# Nanobody design against a Paracoccus SecDF P1 head subdomain protein

The target was a SecDF P1 head subdomain domain-containing protein from Paracoccus.

Target sequence: MSLIRPIIAGAMTLLALVSPAMAETLNLRVTGGQISDSGDTLNVELARQSQRDFATFTQLHVGQRMAIMLDDKVLISPMLRGPIFASSGQLSLPLLLSPEEVVALRDRLGSGKLFLRVTAPAQ

Starting nanobody, numbered sequentially: EVQLVESGGGLVQAGGFLRLSCELRGSTFSNYVMAWFRQAPGKEREFVAGMNSGSDYAEFVKGRFTISRDNAKSTVYLQMSSLKPEDTAIYFCARSLTNYLISEEIYFKYWGRGTQVTVSS

This is the structural model for those sequences.
Amino acid sequence: MSLIRPIIAGAMTLLALVSPAMAETLNLRVTGGQISDSGDTLNVELARQSQRDFATFTQLHVGQRMAIMLDDKVLISPMLRGPIFASSGQLSLPLLLSPEEVVALRDRLGSGKLFLRVTAPAQ
Amino acid sequence: EVQLVESGGGLVQAGGFLRLSCELRGSTFSNYVMAWFRQAPGKEREFVAGMNSGSDYAEFVKGRFTISRDNAKSTVYLQMSSLKPEDTAIYFCARSLTNYLISEEIYFKYWGRGTQVTVSS
């Protein structure tokens, strides 16, 4: 009779199954940037700590799909094939925003209060 | 306007080699990812190789193909060796909007018209 073992294993399995964290999240602080003349590319400068955090995050999540988000919009969601090093301090990301949204975003880029959110499945 | 112009395709015997070229016009060549994709008749277009300061390759071409770039000429190359009949396809040059390596077709905005590579047995 392995009732104790199934209970313990069931409890551990239940804890794993009921885990509230389905994804890991990283916020990247934007210190500056620009939007291309066509409005289709966002070039952001990351705070130095965010550069380091992004490299670590992407290295830990190689082989998984990551999403980079602006507010509630997914800008890009690639399968990670390797770590991403923003060694120039810049990331270039696609934009698909209305002209009004682009104007609003330009005002935010220099504010020091803009963040990009990165998500990937929990390890 | 951004334009990508491929060249260097042709007919080659199995075991041979070709070098494909792709010139970028109308944009800075800077940090954006440049990539090669290919499409055989009746098949979906597939990633072959991509490059920024580093490089990435599809498994089916590792050790046989080398991607490289010449920033002064705004040109990316695909050196193809040990060619097989299975490599027969239209080869497309593409540029992403990212400065980090990605391989999924949907993230490449600018595309060349393609260059035919035919490998005979």
């Amino acid at each position: 009779m392995s009732l104790i073992r199934p209970i313990i294993a069931g409890a551990m399995t239940l804890l794993a199954l009921v885990s509230p964290a389905m994804a890991e999240t990283l916020n990247l602080r934007v210190t500056g940037g620009q939007i291309s003349d066509s409005g289709d590319t966002l070039n952001v400068e990351l705070a130095r700590q965010s550069q380091r955090d992004f490299a670590t995050f992407t290295q830990l999540h190689v082989g998984q799909r990551m999403a980079i988000m602006l507010d509630d919009k997914v800008l890009i969601s690639p399968m990670l094939r390797g770590p991403i090093f923003a060694s120039s301090g810049q990331l270039s990301l696609p934009l698909l925003l209305s002209p009004e949204e682009v104007v609003a975003l330009r005002d935010r880029l220099g504010s020091g209060k803009l963040f990009l959110r990165v998500t990937a499945p929990a390890q | 306007e951004v334009q990508l112009v491929e060249s260097g395709g042709g007919l080659v015997q199995a075991g041979g080699f070709l070098r494909l070229s792709c010139e970028l016009r109308g944009s800075t060549f800077s940090n954006y990812v440049m990539a090669w994709f290919r499409q055989a008749p009746g098949k979906e277009r597939e990633f072959v190789a991509g490059m920024n300061s580093g490089s990435d390759y599809a498994e089916f071409v590792k050790g046989r193909f080398t991607i490289s770039r010449d920033n002064a000429k705004s040109t990316v190359y695909l050196q193809m060796s040990s060619l097989k009949p299975e490599d027969t396809a239209i080869y497309f040059c593409a540029r992403s909007l990212t400065n980090y390596l990605i391989s999924e077709e949907i993230y490449f905005k600018y595309w060349g018209r393609g260059t035919q590579v035919t490998v005979s047995s």

All structures and binding effects described here were predicted by computation, and none was measured.

## CDR1 and the CDR3 contacts

The first variant was Y32M+E104Q+Y110D. Binder Y32 had grazed the target, E104 had formed a salt bridge with target R65 and a hydrogen bond to the M79 backbone, and Y110 had hydrogen-bonded to target D40. Predicted binding after these swaps was about unchanged, so the starting sequence remained the working design. M32 packed against target S92, and Q104 bonded to the target backbone at S77 and M79, perhaps offsetting the lost links to R65 and D40.

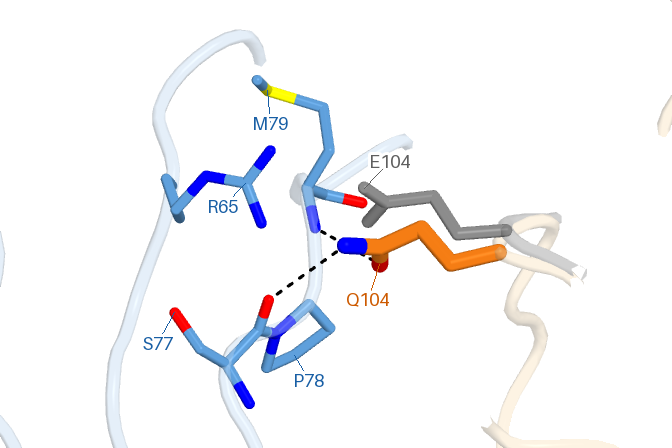
E104Q beside target R65, S77, P78 and M79, with the old side chain gray, the new one orange and target residues blue. The close-ups each come from a single predicted structure, whose polar contacts are dashed; the description keeps to bonds found in a majority of the models.

M34V changed a CDR1 residue with no lasting target contact. This variant was predicted to bind about as strongly as the working design and was not kept. Valine also stayed clear of the target.

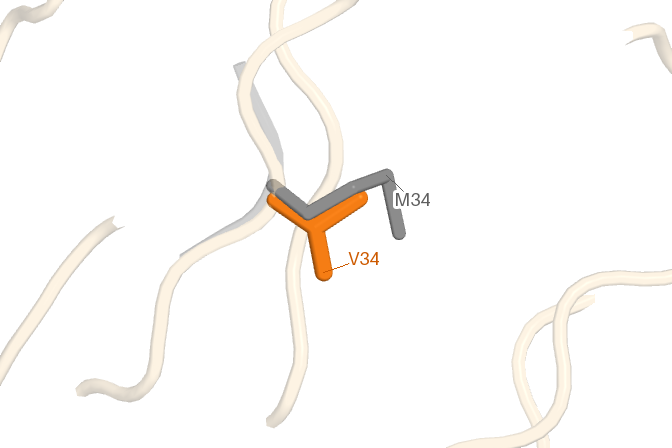
M34V, with no target residue near enough to draw.

In T98D+Y107I, binder T98 had only brushed the target, while Y107 had lain against target I76, S77 and P78 and bonded to the S77 backbone. Computed affinity worsened sharply. No reliable bound structure emerged, and neither swap could be blamed alone.

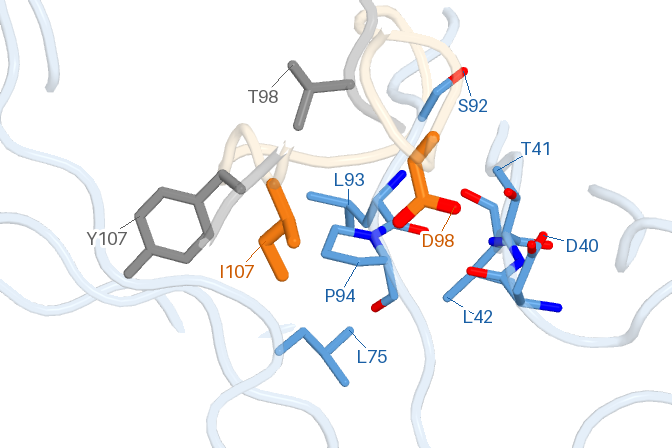
T98D+Y107I laid onto the earlier pose, near target D40, L75, S92 and P94.

Y107S removed the same tyrosine from target I76 to P78, this time as a lone swap. The prediction, in short, was much worse. The nanobody could not be placed with confidence, suggesting that serine failed to replace what tyrosine supplied here.

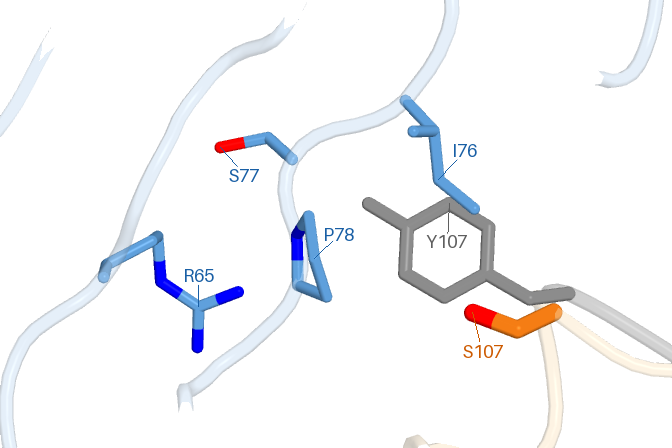
Y107S near target R65, I76, S77 and P78.

I102M replaced a side chain resting on target I76 and P78. Modelled binding deteriorated greatly versus the working design, with no dependable pose. Methionine is also hydrophobic, so its longer, unbranched shape was the likelier problem.

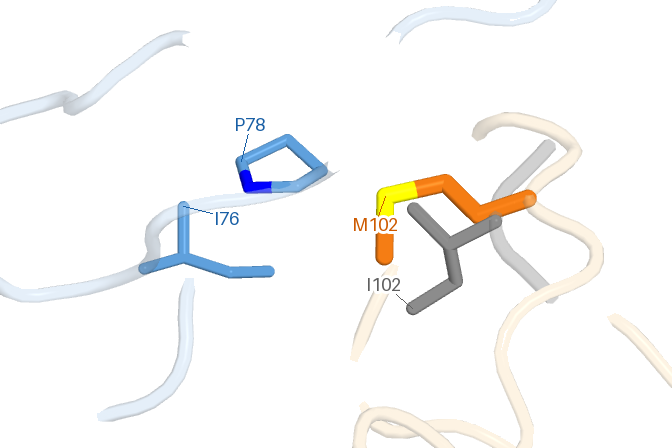
I102M beside target I76 and P78.

## Around target R81 and the hydrophobic patch

In G54R+L101I+S103V, binder G54 and L101 had lacked steady contacts, and S103 had leaned on target R81. Predicted binding after the swaps improved, and this became the working design. R54 reached target F85, V103 stayed against R81, and I101 remained unengaged. Binder E104 took over from Y107 in packing against target P78, and Y110 lost its bond to target D40. Arginine can stack favorably on an aromatic ring, which may have helped, but its share was not isolated.

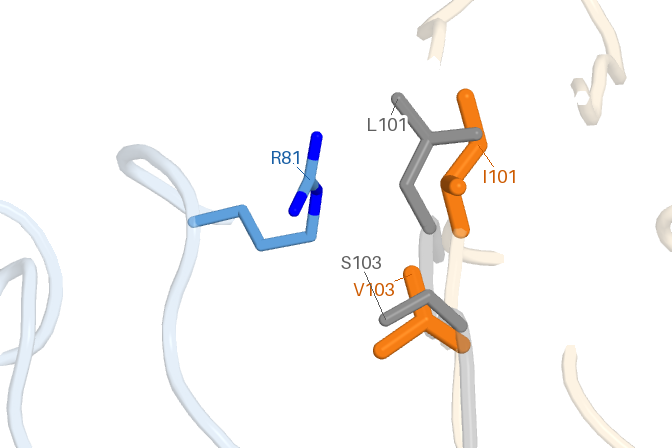
L101I+S103V with target R81.

Y32W+L97F+I102Y enlarged three binder residues. Y32 had skimmed target T41, N43 and S92, L97 had touched target P94, and I102 had met target I76 and P78. The variant was expected to bind far more weakly than the working design. It gave no credible complex, possibly because the larger rings crowded the interface.

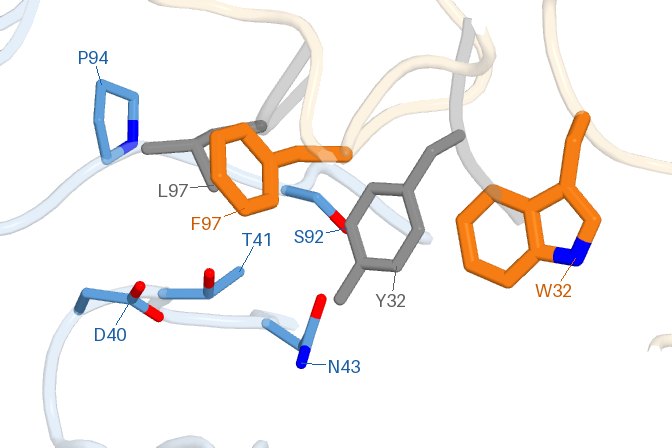
Y32W+L97F near target D40, T41, N43, S92 and P94.

E104W+Y107M replaced the glutamate paired with target R65 and the tyrosine now touching target I76, P94 and the S77 backbone. Predicted affinity fell steeply. With no trustworthy pose, there were no new contacts to explain the loss.

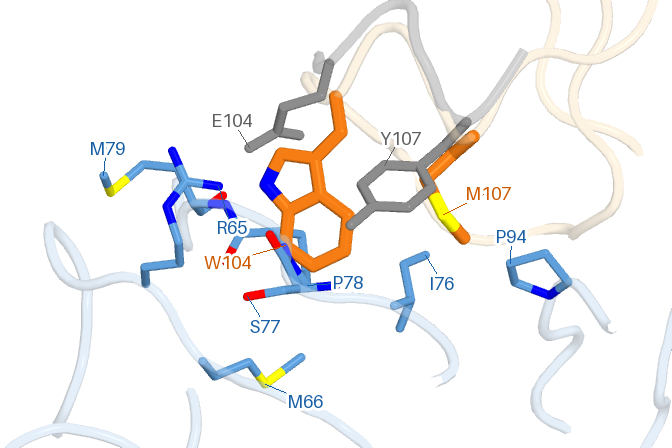
E104W+Y107M laid onto the earlier pose, near target R65, I76, M79 and P94.

Y100F took the hydroxyl off a ring nestled among target I76, I84, L91 and L93. In a word, the prediction was better, and the swap was carried forward. F100 kept the same neighbors. They are all hydrophobic, so the gain probably came from no longer placing a polar group among them.

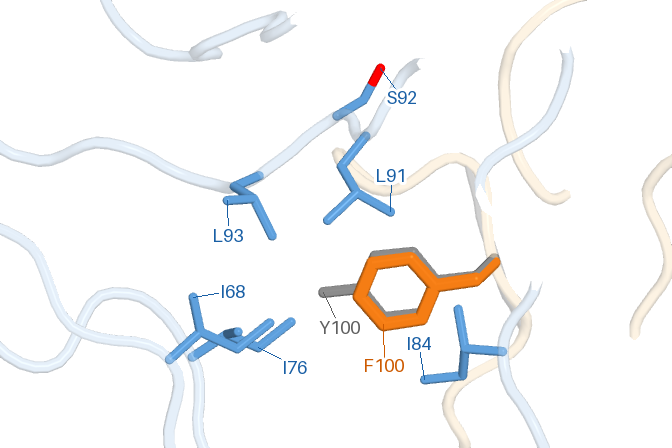
Y100F among target I68, I76, I84, L91, S92 and L93.

## CDR2 and the target's arginines

S53R altered a CDR2 serine that had no stable target partner. Computed binding held steady versus the working design, and the swap was dropped. R53 hydrogen-bonded to target S87, a bond that may have offered little over bonding to water.

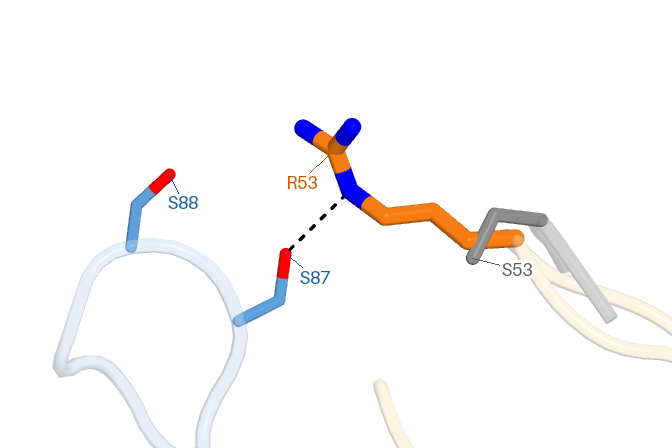
S53R near target S87 and S88.

V103S+E104D changed the valine against target R81 and the glutamate contacting target R65, P78 and M79. Predicted binding afterward was essentially unchanged, and the working design stood. S103 barely reached R81, but D104 preserved the R65 salt bridge and M79 backbone bond, so the shorter acid apparently sufficed.

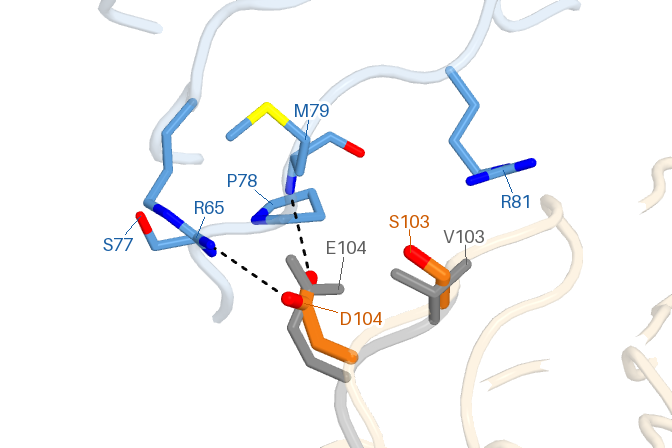
V103S+E104D with target R65, P78, M79 and R81.

In D56E+Y107D, binder D56 had been salt-bridged to target R81, and Y107 had contacted target I76, S77 and P94. This variant was predicted to bind about as well as the working design and was not adopted. E56 kept the bridge, while D107 touched only I76. Binder L97 gained contact with target D40, but Y57, F100 and I102 each lost an interaction. These contacts did not explain why aspartate was tolerated at 107 when serine had not been.

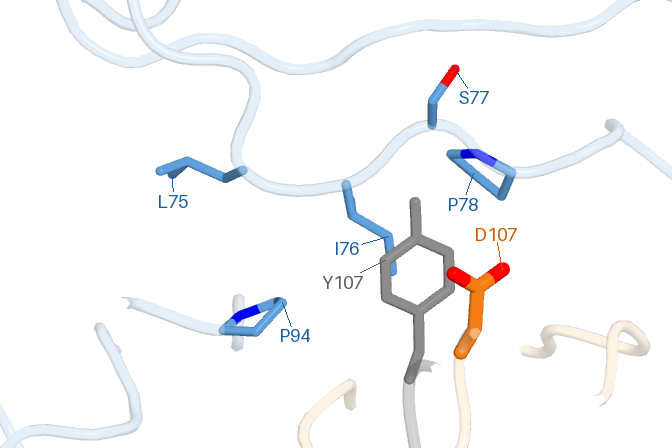
Y107D near target L75, I76, S77, P78 and P94.

I102V+V103E shortened the isoleucine on target I76 and P78 and replaced the valine on target R81 with an acid. Computed affinity improved, and both swaps entered the working design. V102 retained only P78, while E103 joined binder D56 in salt-bridging to R81. The added charge pairing was a plausible cause, although the swaps were not tested separately.

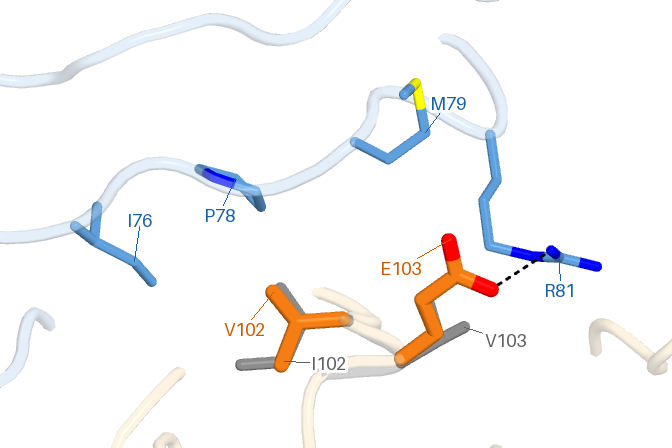
I102V+V103E beside target I76, P78, M79 and R81.

## The center of CDR3 and its charged neighbors

D56E+N99Q lengthened two binder side chains. D56 had paired with target R81, and N99 had packed against target L91 and S92 while bonding to the backbone of Q90 and S92. Put briefly, the prediction was far worse. E56 kept its bridge, but Q99 held only the S92 bond. Despite new contacts from binder T98 and F100, R54 left target F85, and Y57 and E103 lost their bonds to target R81. Since D56E had been tolerated in another combination, suspicion fell on glutamine being too long to fit along the target strand.

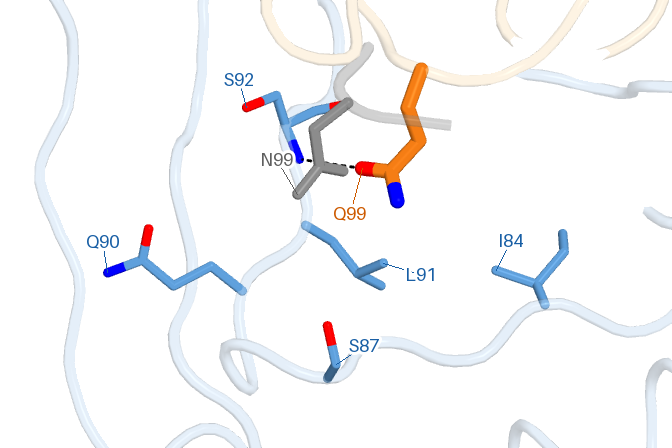
N99Q near target I84, S87, Q90, L91 and S92.

F100S+E104I+Y110M replaced the ring in the target's hydrophobic patch, the acid at target R65 and a tyrosine grazing target D40. Modelled binding deteriorated severely, and no convincing pose was found. Losing both the ring and the charge was a likely reason, though their effects could not be separated.

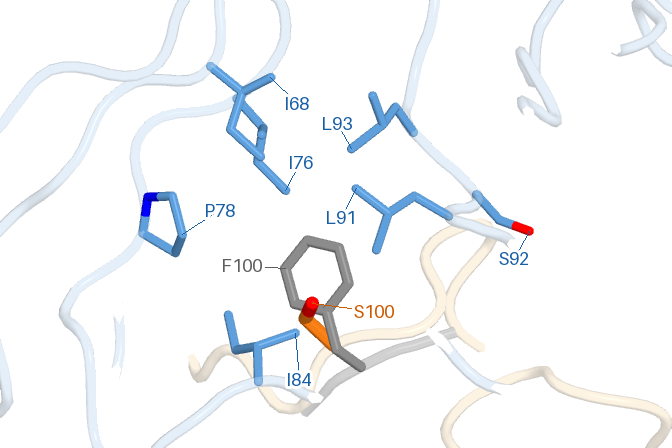
F100S laid onto the earlier pose, among target I76, I84, L91 and L93.

In V102W+Y107I+K109R, binder V102 had touched target P78, Y107 had covered target I76, S77 and P94, and K109 had paired with target D40. Predicted binding after the swaps was greatly reduced. R109 kept the salt bridge, I107 retained only I76, and W102 spread over target M66, P78, M79, L80 and I84. Binder F100 lost target I76, and Y57 lost its bond to target R81, so the tryptophan may have gained contacts by displacing other parts of the binder.

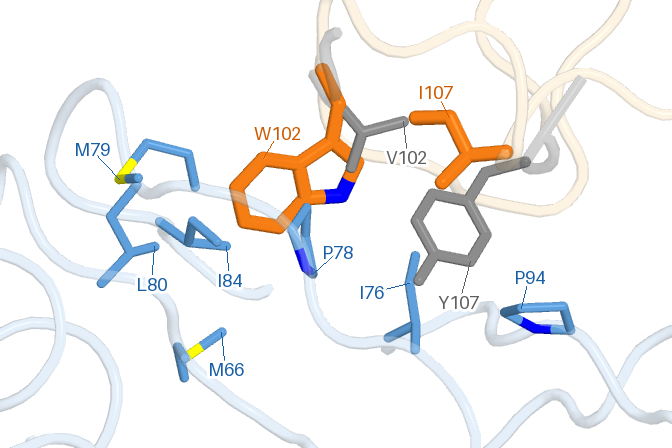
V102W+Y107I near target M66, I76, P78, L80, I84 and P94.

D56N+E103L+E104Q neutralized the two binder acids paired with target R81 and the one paired with target R65. The variant was predicted to bind far more weakly than the working design. N56 lost steady contact, L103 merely rested on R81, and Q104 hardly met the target. E104Q had been tolerated in the first variant, which pointed to the loss of the R81 bridges, or of all three together.

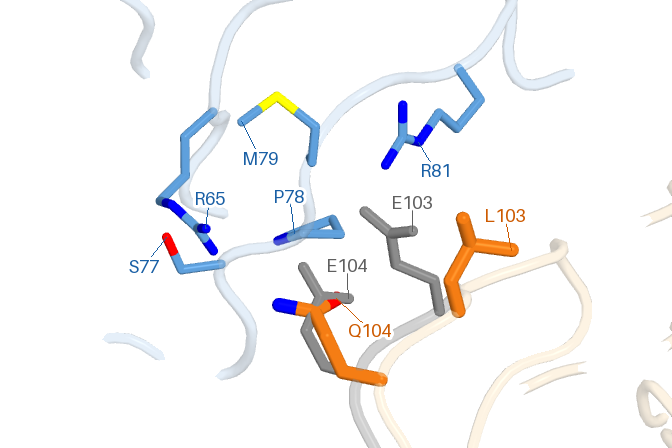
E103L+E104Q with target R65, S77, P78, M79 and R81.

## The whole interface

The best design carried G54R+Y100F+L101I+I102V+S103E. It was predicted to bind far better than the starting nanobody, and its interface was modelled with confidence.

Final sequence: EVQLVESGGGLVQAGGFLRLSCELRGSTFSNYVMAWFRQAPGKEREFVAGMNSRSDYAEFVKGRFTISRDNAKSTVYLQMSSLKPEDTAIYFCARSLTNFIVEEEIYFKYWGRGTQVTVSS

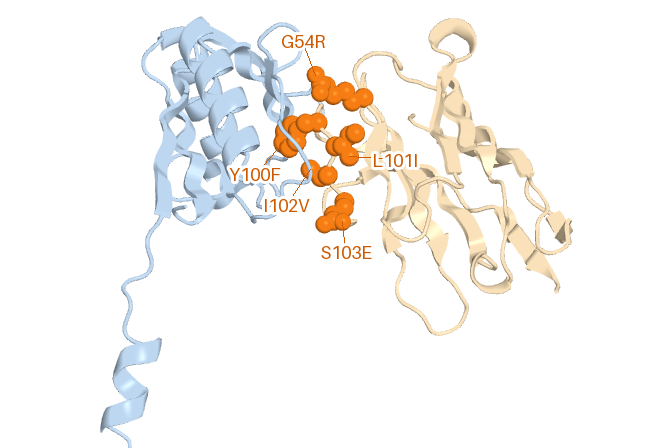
The final complex, with the target pale blue, the binder pale orange and side chains that differ from the start as orange spheres.

The predictions favored a hydrophobic center flanked by charge pairs. Binder position 100 did best with phenylalanine against target I76, I84, L91 and L93, position 102 with a compact valine or isoleucine on target P78, and position 99 with asparagine bonded to the target backbone at Q90 and S92. Around them, the favored design placed acids at 56 and 103 against target R81, an acid at 104 against target R65, lysine at 109 against target D40 and arginine at 54 on target F85. Tyrosine was the safest choice at 107, where only the variant carrying aspartate held level.

The predictions argued against long or aromatic side chains at 102 and serine at 107. On the less direct evidence of combined swaps, they also disfavored lengthening binder N99, removing the ring at 100 and neutralizing the three acids together.